Q: The target is a bacterial CopY family transcriptional regulator. How does the starting minibinder sit on it?

Target: MAPPPTLARREREILDILYRRGRATAAEVMEELGSDRSYSTVRAQLRVLEQKGHVRHQVDGTRYVYLPAVPRHAARRSALRHMVETFFDGSREQVVAALLGDAASLSDEELDRIAQLVDKAREEGR

Starting design: DDDAEEAEADDLFARLSRIETDDPDLRYLADFAMSLYYSREARSEFRLFARLTLILVRRERAAQ

In silico complex, binder last:
Amino acid sequence: MAPPPTLARREREILDILYRRGRATAAEVMEELGSDRSYSTVRAQLRVLEQKGHVRHQVDGTRYVYLPAVPRHAARRSALRHMVETFFDGSREQVVAALLGDAASLSDEELDRIAQLVDKAREEGR
Amino acid sequence: DDDAEEAEADDLFARLSRIETDDPDLRYLADFAMSLYYSREARSEFRLFARLTLILVRRERAAQ
């Protein structure tokens, strides 16, 4: 699979807004972008971002709420750190114990991935 | 193998989508985990995050 094409500057601006807020309507995105972009332009750009696989939407009553399809690596690590601190007392051992206790078995590859994610969160938590 | 991994991912996503919780931290984690599902590059992270989130929800229910 070839890597996705580079995002245009204006598309990147919208995606950055969605990562900061977590989710937003087209009107909220337009408001953050300021007066230089119309509502119809923002909706078209959101549609392009969805076609490119960077954004998805949920229906909220009569309107769409947009959110990033794939969180950035930093957002993923921050969310993992939050989970470990909030629910596992900051203990990587408790995370591993929970996974081992709940799963029938984990492959060596899965164990390696868990170790890598725990190590990355530890390094960045400092 | 690939088919089994996709079936697991789909099952985890479906289970995440059915989570009902009043805990805003768990709600955030469930939504965040589901957002990882849409990227093949993030599938390992999706499965890890989804499993941990579902464990936490089960613990919340058991503690009530």

A: The helical binder has no reliably predicted position on the target. All structures and outcomes here are computed, and none has been checked by experiment.

Q: What does L26W, in the binder's second helix, do?

A: L26 has no contacts to assign, since the binder is unplaced. Predicted binding is weaker with tryptophan. The binder still finds no settled position, so contacts cannot explain the drop, and the starting sequence remains the working design.

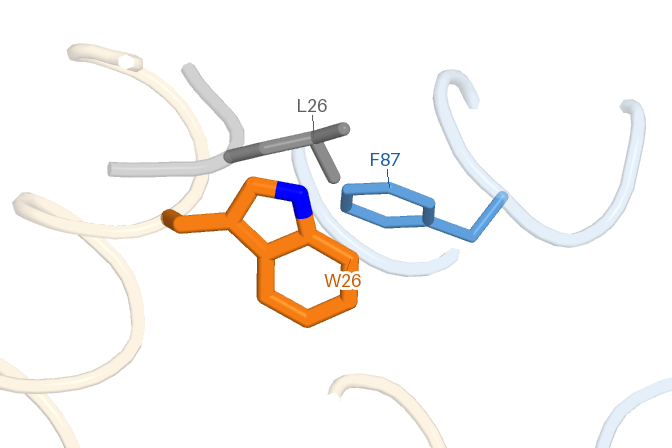
L26W beside target F87, with the old side chain gray, the new one orange and target residues blue. Dashes in these pictures mark polar contacts in a single prediction; some don't hold up in repeat predictions, and the text doesn't count them.

Q: And D31Y, in the same helix?

A: D31 likewise has no defined partner. Predicted binding is stronger, and this candidate becomes the working design. The binder now settles, with Y31 lying against target R12, D16 and Y19, hydrogen bonding to D16 and making a backbone hydrogen bond with Y19. Tyrosine probably supplies an anchor, combining a broad ring with a polar tip, where aspartate would put negative charge near the target's D16.

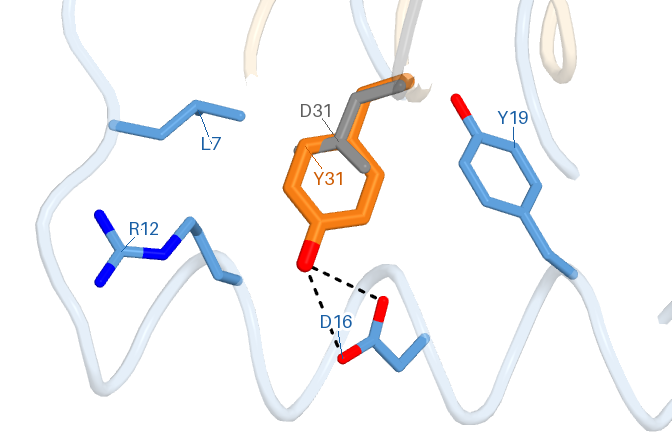
D31Y with target L7, R12, D16 and Y19.

Q: What about M34R, one turn further along?

A: M34 rests against target Y19. Predicted binding is essentially unchanged, so methionine stays. Arginine keeps that contact and forms a salt bridge with target D16, while binder Y31 loses its hydrogen bond to D16. Despite small gains elsewhere, this may amount to trading one partner of the aspartate for another.

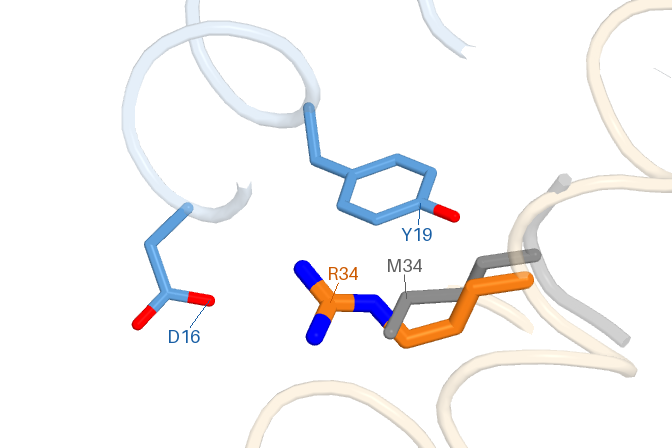
M34R with target D16 and Y19.

Q: What happens with E45D + F49M, in the third helix?

A: E45 forms a salt bridge with target R76 and touches L117; F49 contacts target A79, L80 and M83. The pair gives stronger predicted binding and is carried forward. D45 bridges to both target R76 and R113, while M49 touches only A79. Binder E41 also gains bonds to target H73 and R76, and binder L48 reaches target L80. Better charge pairing may outweigh the lost packing, though neither substitution is isolated.

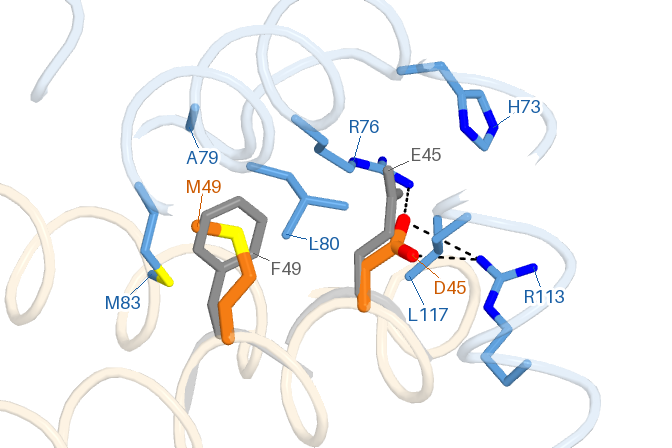
F49M + E45D with target R76, A79, L80, M83 and R113.

Q: How does F32L + S35E + D45N + L52K fare?

A: F32 lies against target P71, A75, R76 and A79, and S35 hydrogen bonds to the backbone of target A69. D45 pairs with the target arginines, and L52 nestles among target M83, F88, V95 and L99. Predicted binding is far weaker, and the candidate is dropped. No dependable placement survives. Burying lysine in a hydrophobic patch is a likely cost, as are shrinking F32 and neutralizing D45.

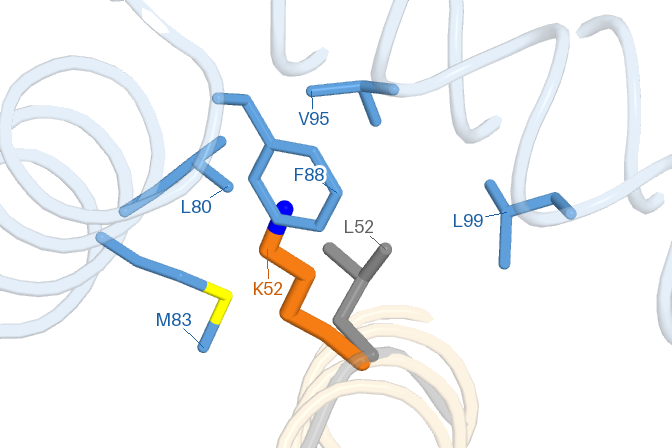
L52K with target M83, F88, V95 and L99.

Q: What does Y28E do alone?

A: Y28, in the second helix, touches target P4. The substitution weakens predicted binding and is not kept. Glutamate finds no lasting partner, the binder shifts, and its Y31, Y38 and E41 lose contacts with target Y19, P68 and H73, respectively. In this sequence context, the ring may help hold the binder in register.

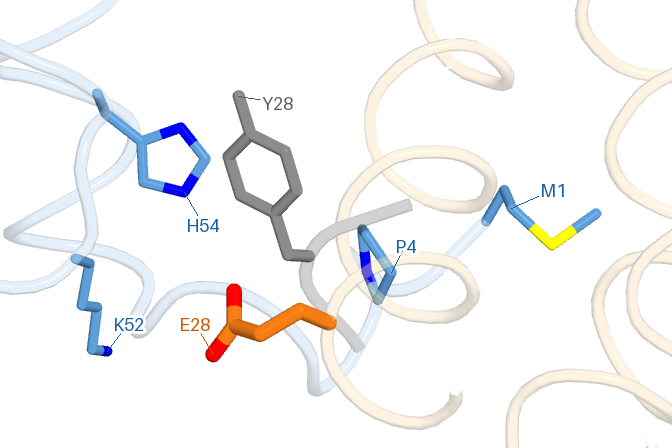
Y28E with target M1, P4, K52 and H54.

Q: And E8D + L52A + L56Q?

A: E8, in the first helix, makes no regular contact. L52 occupies the hydrophobic patch, and L56 adjoins it, against target M83, F87 and F88. Predicted binding falls sharply, so the working design stands. The binder loses its defined position, plausibly because alanine leaves a gap and glutamine brings a polar group to a greasy surface.

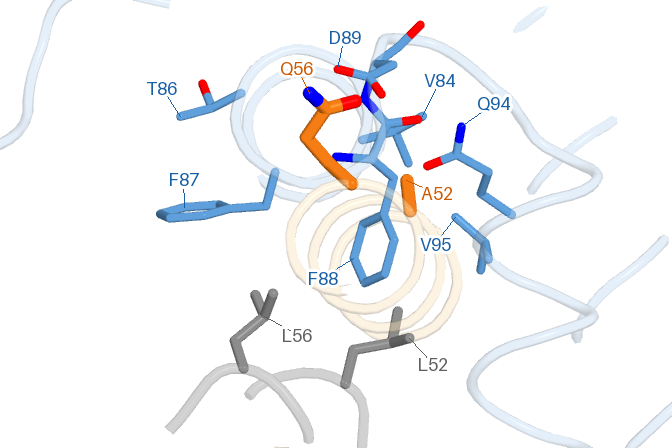
L52A + L56Q with target F87, F88 and V95.

Q: What comes of Y28E + M34R + S44R?

A: Y28 touches target P4, M34 touches target Y19, and S44, in the third helix, just grazes target R113. Together they strengthen predicted binding, and all three join the working design. E28 now contacts target T6 and hydrogen bonds to the backbone of L7. R34 bridges to target D16, and R44 bridges to target E109 while lying along R113. Alone, Y28E was unfavorable and M34R neutral on an earlier design, so the gain may come from S44R or from the combination.

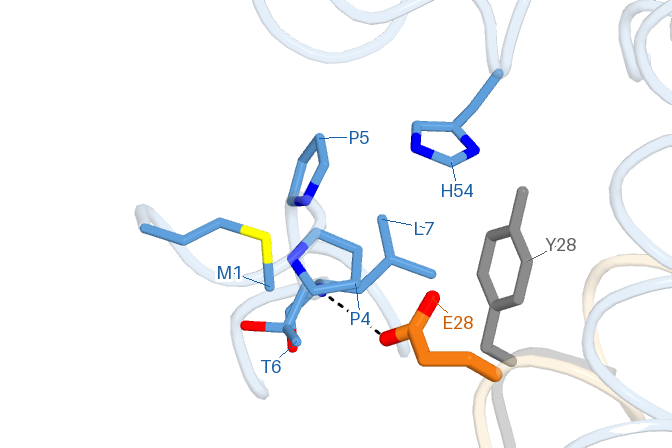
Y28E with target P4, T6 and L7.

Q: How about E5N + D25N + D45Y + R59V?

A: E5 sits near the similarly charged target E109, D25 touches target F87, D45 pairs with target R76 and R113, and R59 brushes target F88 and A98. Predicted binding is much weaker, and nothing is retained. The complex no longer has a clear arrangement. Replacing the acid at 45 with a bulky neutral ring is a reasonable suspect, though the other substitutions could contribute.

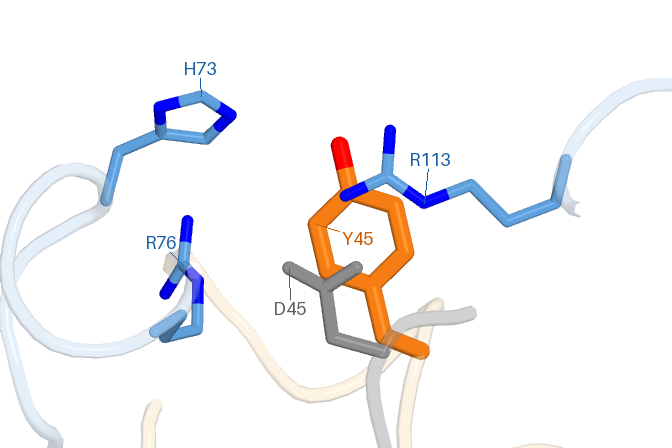
D45Y with target H73, R76 and R113.

Q: What does M49L + L52I do?

A: M49 touches target A79, and L52 fills the patch around target M83 and F88. The predictions show far weaker binding, and the pair is set aside. L49 contacts target L80 instead of A79, while I52 keeps all the leucine's partners. Such modest contact changes do not explain so large a loss.

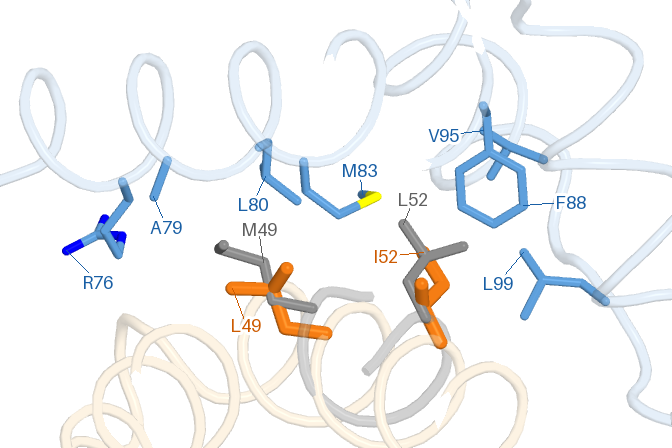
L52I + M49L with target A79, L80, M83, F88, V95 and L99.

Q: And E5D + F13H + L56N?

A: E5 is near target E109, F13 reaches from the first helix to target Y19, and L56 lies against target M83, F87 and F88. Predicted binding drops steeply, leaving the working design as it is. The binder cannot be placed with confidence. Two hydrophobic contact residues become more polar, which probably costs packing in separate parts of the interface.

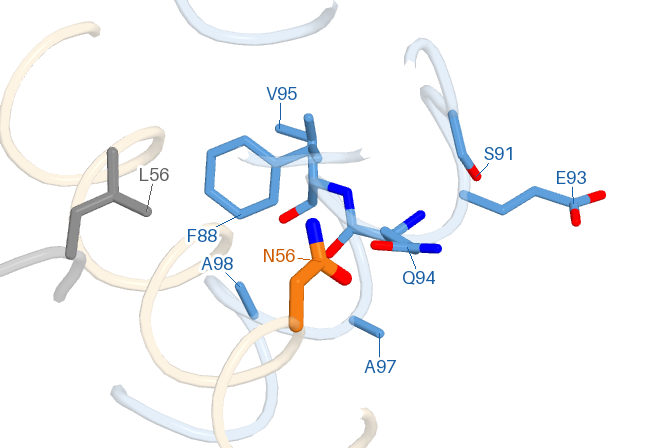
L56N with target F88, Q94, V95 and A98.

Q: What happens with E28L + I55K?

A: E28 engages target T6 and the L7 backbone; I55, in the third helix, contacts target A98, L99 and D102. This candidate is predicted to bind far more weakly and is discarded. It has no stable placement. Leucine's side chain cannot hydrogen bond, and lysine, even with target D102 nearby, may be a poor cover for A98 and L99.

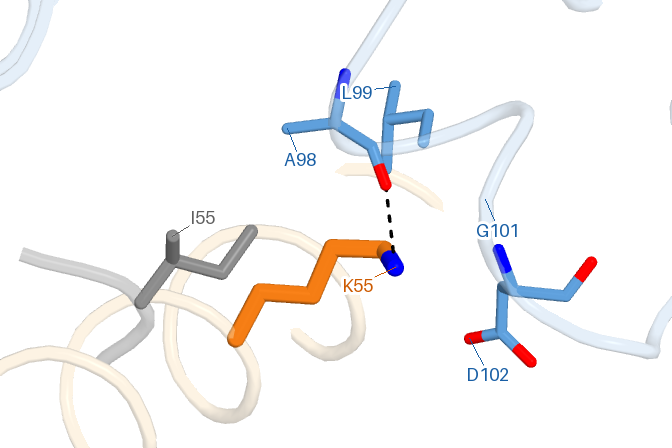
I55K with target A98, L99 and D102.

Q: What about L36G + R47H?

A: L36, in the second helix, rests on target P71 and R76, and R47, in the third, forms a salt bridge with target E109. Predicted binding is greatly weakened, so neither is adopted. Both new residues lack steady contacts, and the binder shifts, its F13 leaving target Y19 and its R27 leaving target R12. Glycine removes packing and tends to loosen helices, while histidine is shorter than arginine and mostly uncharged; either could matter.

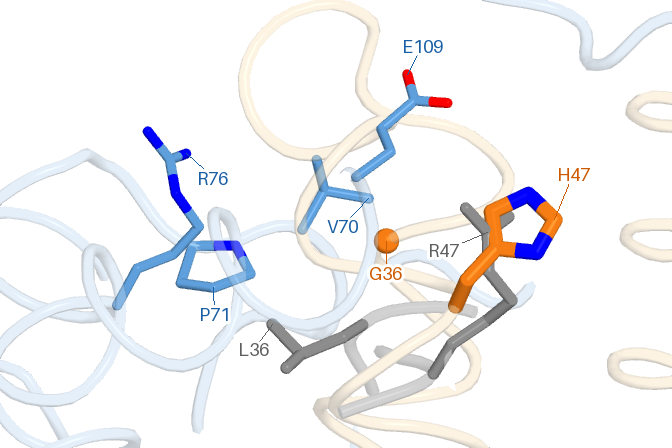
L36G + R47H with target P71, R76 and E109.

Q: How does D45V + R51L fare?

A: D45 pairs with target R76 and R113, while R51 bridges to target E110 and touches L99. Far weaker binding is predicted, and the charged residues stay. No trustworthy arrangement emerges. Both substitutions remove salt bridges, suggesting that the third helix needs charge matching alongside its hydrophobic contacts.

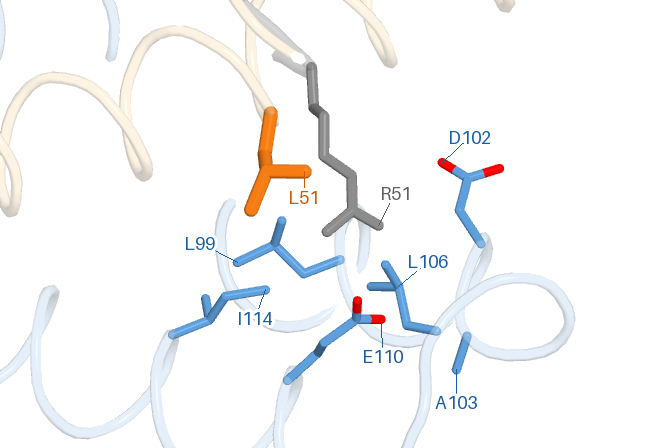
R51L with target L99, L106 and E110.

Q: What does F13M + D45E + M49F + L52I do?

A: F13 touches target Y19, D45 the target arginines, M49 target A79, and L52 the hydrophobic patch. Predicted binding is stronger, making this the working design, with the starting residues back at 45 and 49. M13 and I52 keep their predecessors' partners. E45 bridges to target R76 and touches L117, and F49 spans target A79 and L80. Since L52I also appeared in a much poorer candidate, its effect may depend on its neighbors, perhaps the ring at 49. No single substitution can be credited.

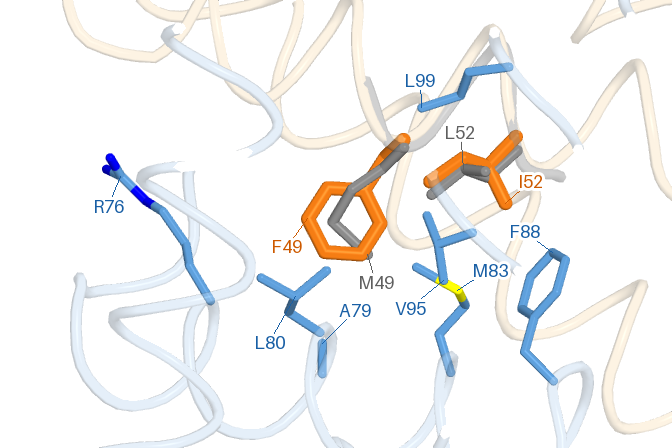
L52I + M49F with target A79, L80, M83, F88, V95 and L99.

Q: And Y38R + E45Q + L48I?

A: Y38, in the second helix, contacts target Y19 and P68 and hydrogen bonds to the Y19 backbone. E45 pairs with target R76, and L48 lies against target I114 and L117. Predicted binding becomes much weaker, and the candidate is passed over. Its position on the target is unresolved. Losing the ring, neutralizing the acid and reshaping the side chain at 48 could each contribute.

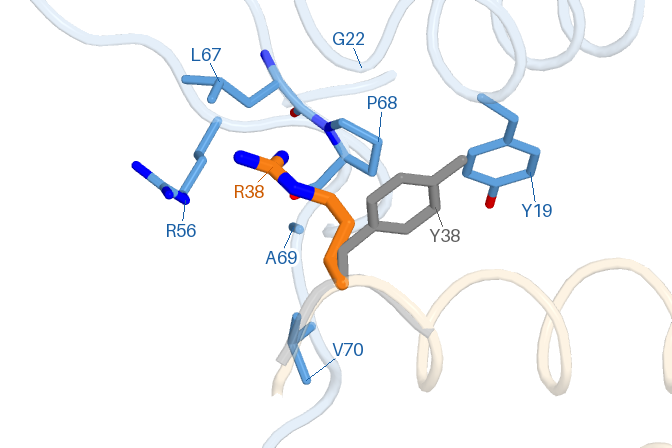
Y38R with target Y19, P68, A69 and V70.

Q: What comes of E8L + D25K?

A: E8 sits near target E110, another acid, and D25, in the second helix, touches target T86 and F87. Predicted binding holds about level, and the working design is unchanged. L8 makes no lasting contact, K25 still touches target F87, and binder L48 gains target L80. Neither acid seems essential, and easing the repulsion at 8 brings no evident net benefit.

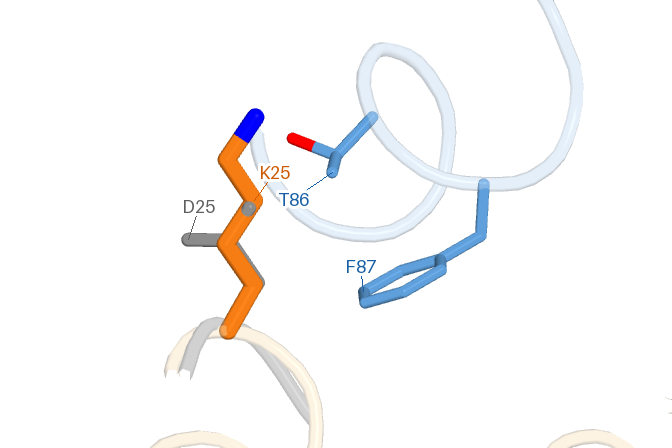
D25K with target T86 and F87.

Q: What about R34P + E41D + F49Y + L56Y?

A: R34 engages target D16 and Y19, and E41, in a loop, bonds to target H73 and R76. F49 covers target A79 and L80, and L56 meets target F87 and F88. Predicted binding is far weaker, so none is kept. The binder has no convincing placement. Proline probably disrupts the second helix, and the tyrosines may crowd hydrophobic sites or bury their hydroxyls.

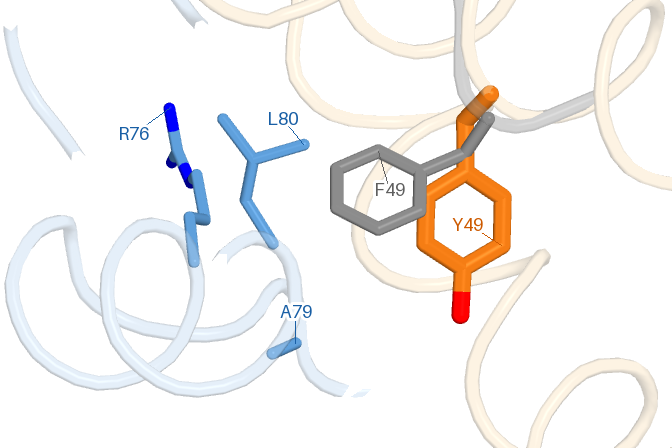
F49Y with target R76, A79 and L80.

Q: What does R27H do?

A: R27, in the second helix, lies against target R12 despite their shared positive charge. Histidine gives weaker predicted binding, and arginine stays. H27 still touches target R12 without the like-charge pairing, and binder Y31 regains a backbone hydrogen bond with target Y19. These contacts do not account for the loss, a reminder that removing an apparent repulsion need not help.

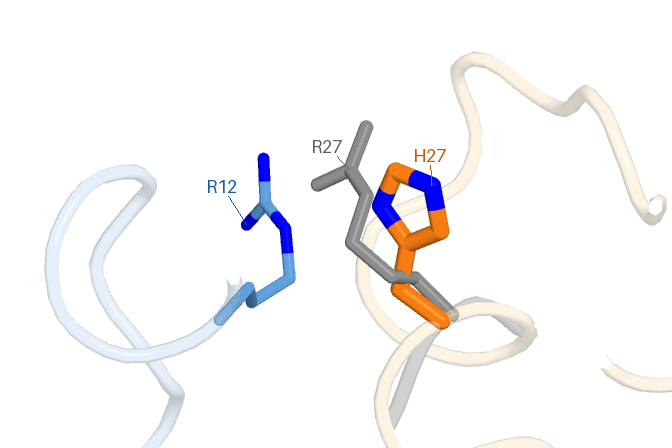
R27H with target R12.

Q: Which design comes out best overall?

A: The one carrying F13M + Y28E + D31Y + M34R + S44R + L52I relative to the start. Its predicted binding is far stronger than the starting design's, and its modelled interface is well defined.

Final design: DDDAEEAEADDLMARLSRIETDDPDLRELAYFARSLYYSREARREFRLFARITLILVRRERAAQ

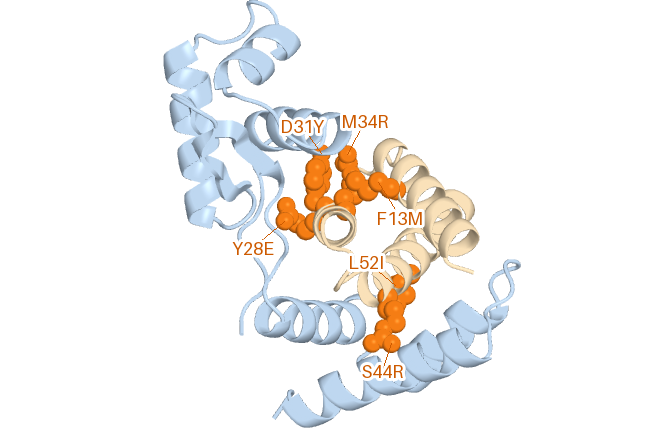
The whole final complex, with the target pale blue, the binder pale orange and side chains that differ from the start as orange spheres.

Q: What does this target want from a binder?

A: The predictions favor tyrosine at binder position 31, against target R12, D16 and Y19; it is the only substitution that strengthens predicted binding alone. Nearby, binder Y38 and arginine or methionine at 34 also meet target Y19, while binder F32 and L36 cover target P71 and R76.

Along the third helix, they favor hydrophobic side chains: leucine at 48 against target I114 and L117, phenylalanine or methionine at 49 by target A79, leucine or isoleucine at 52 among target M83, F88, V95 and L99, isoleucine at 55 by target A98 and L99, and leucine at 56 against target F87 and F88. Complementary charges flank these, with acids at binder 41 and 45 facing target R76, and arginines at binder 51 and 58 facing target E110 and D102.

They disfavor polar or undersized residues in the hydrophobic patch, neutral residues at 45, and glycine or proline in the second helix, although that evidence comes from combined substitutions. Binder positions 28 and 52 appear to depend on context, so even a conservative substitution is best judged together with its neighbors.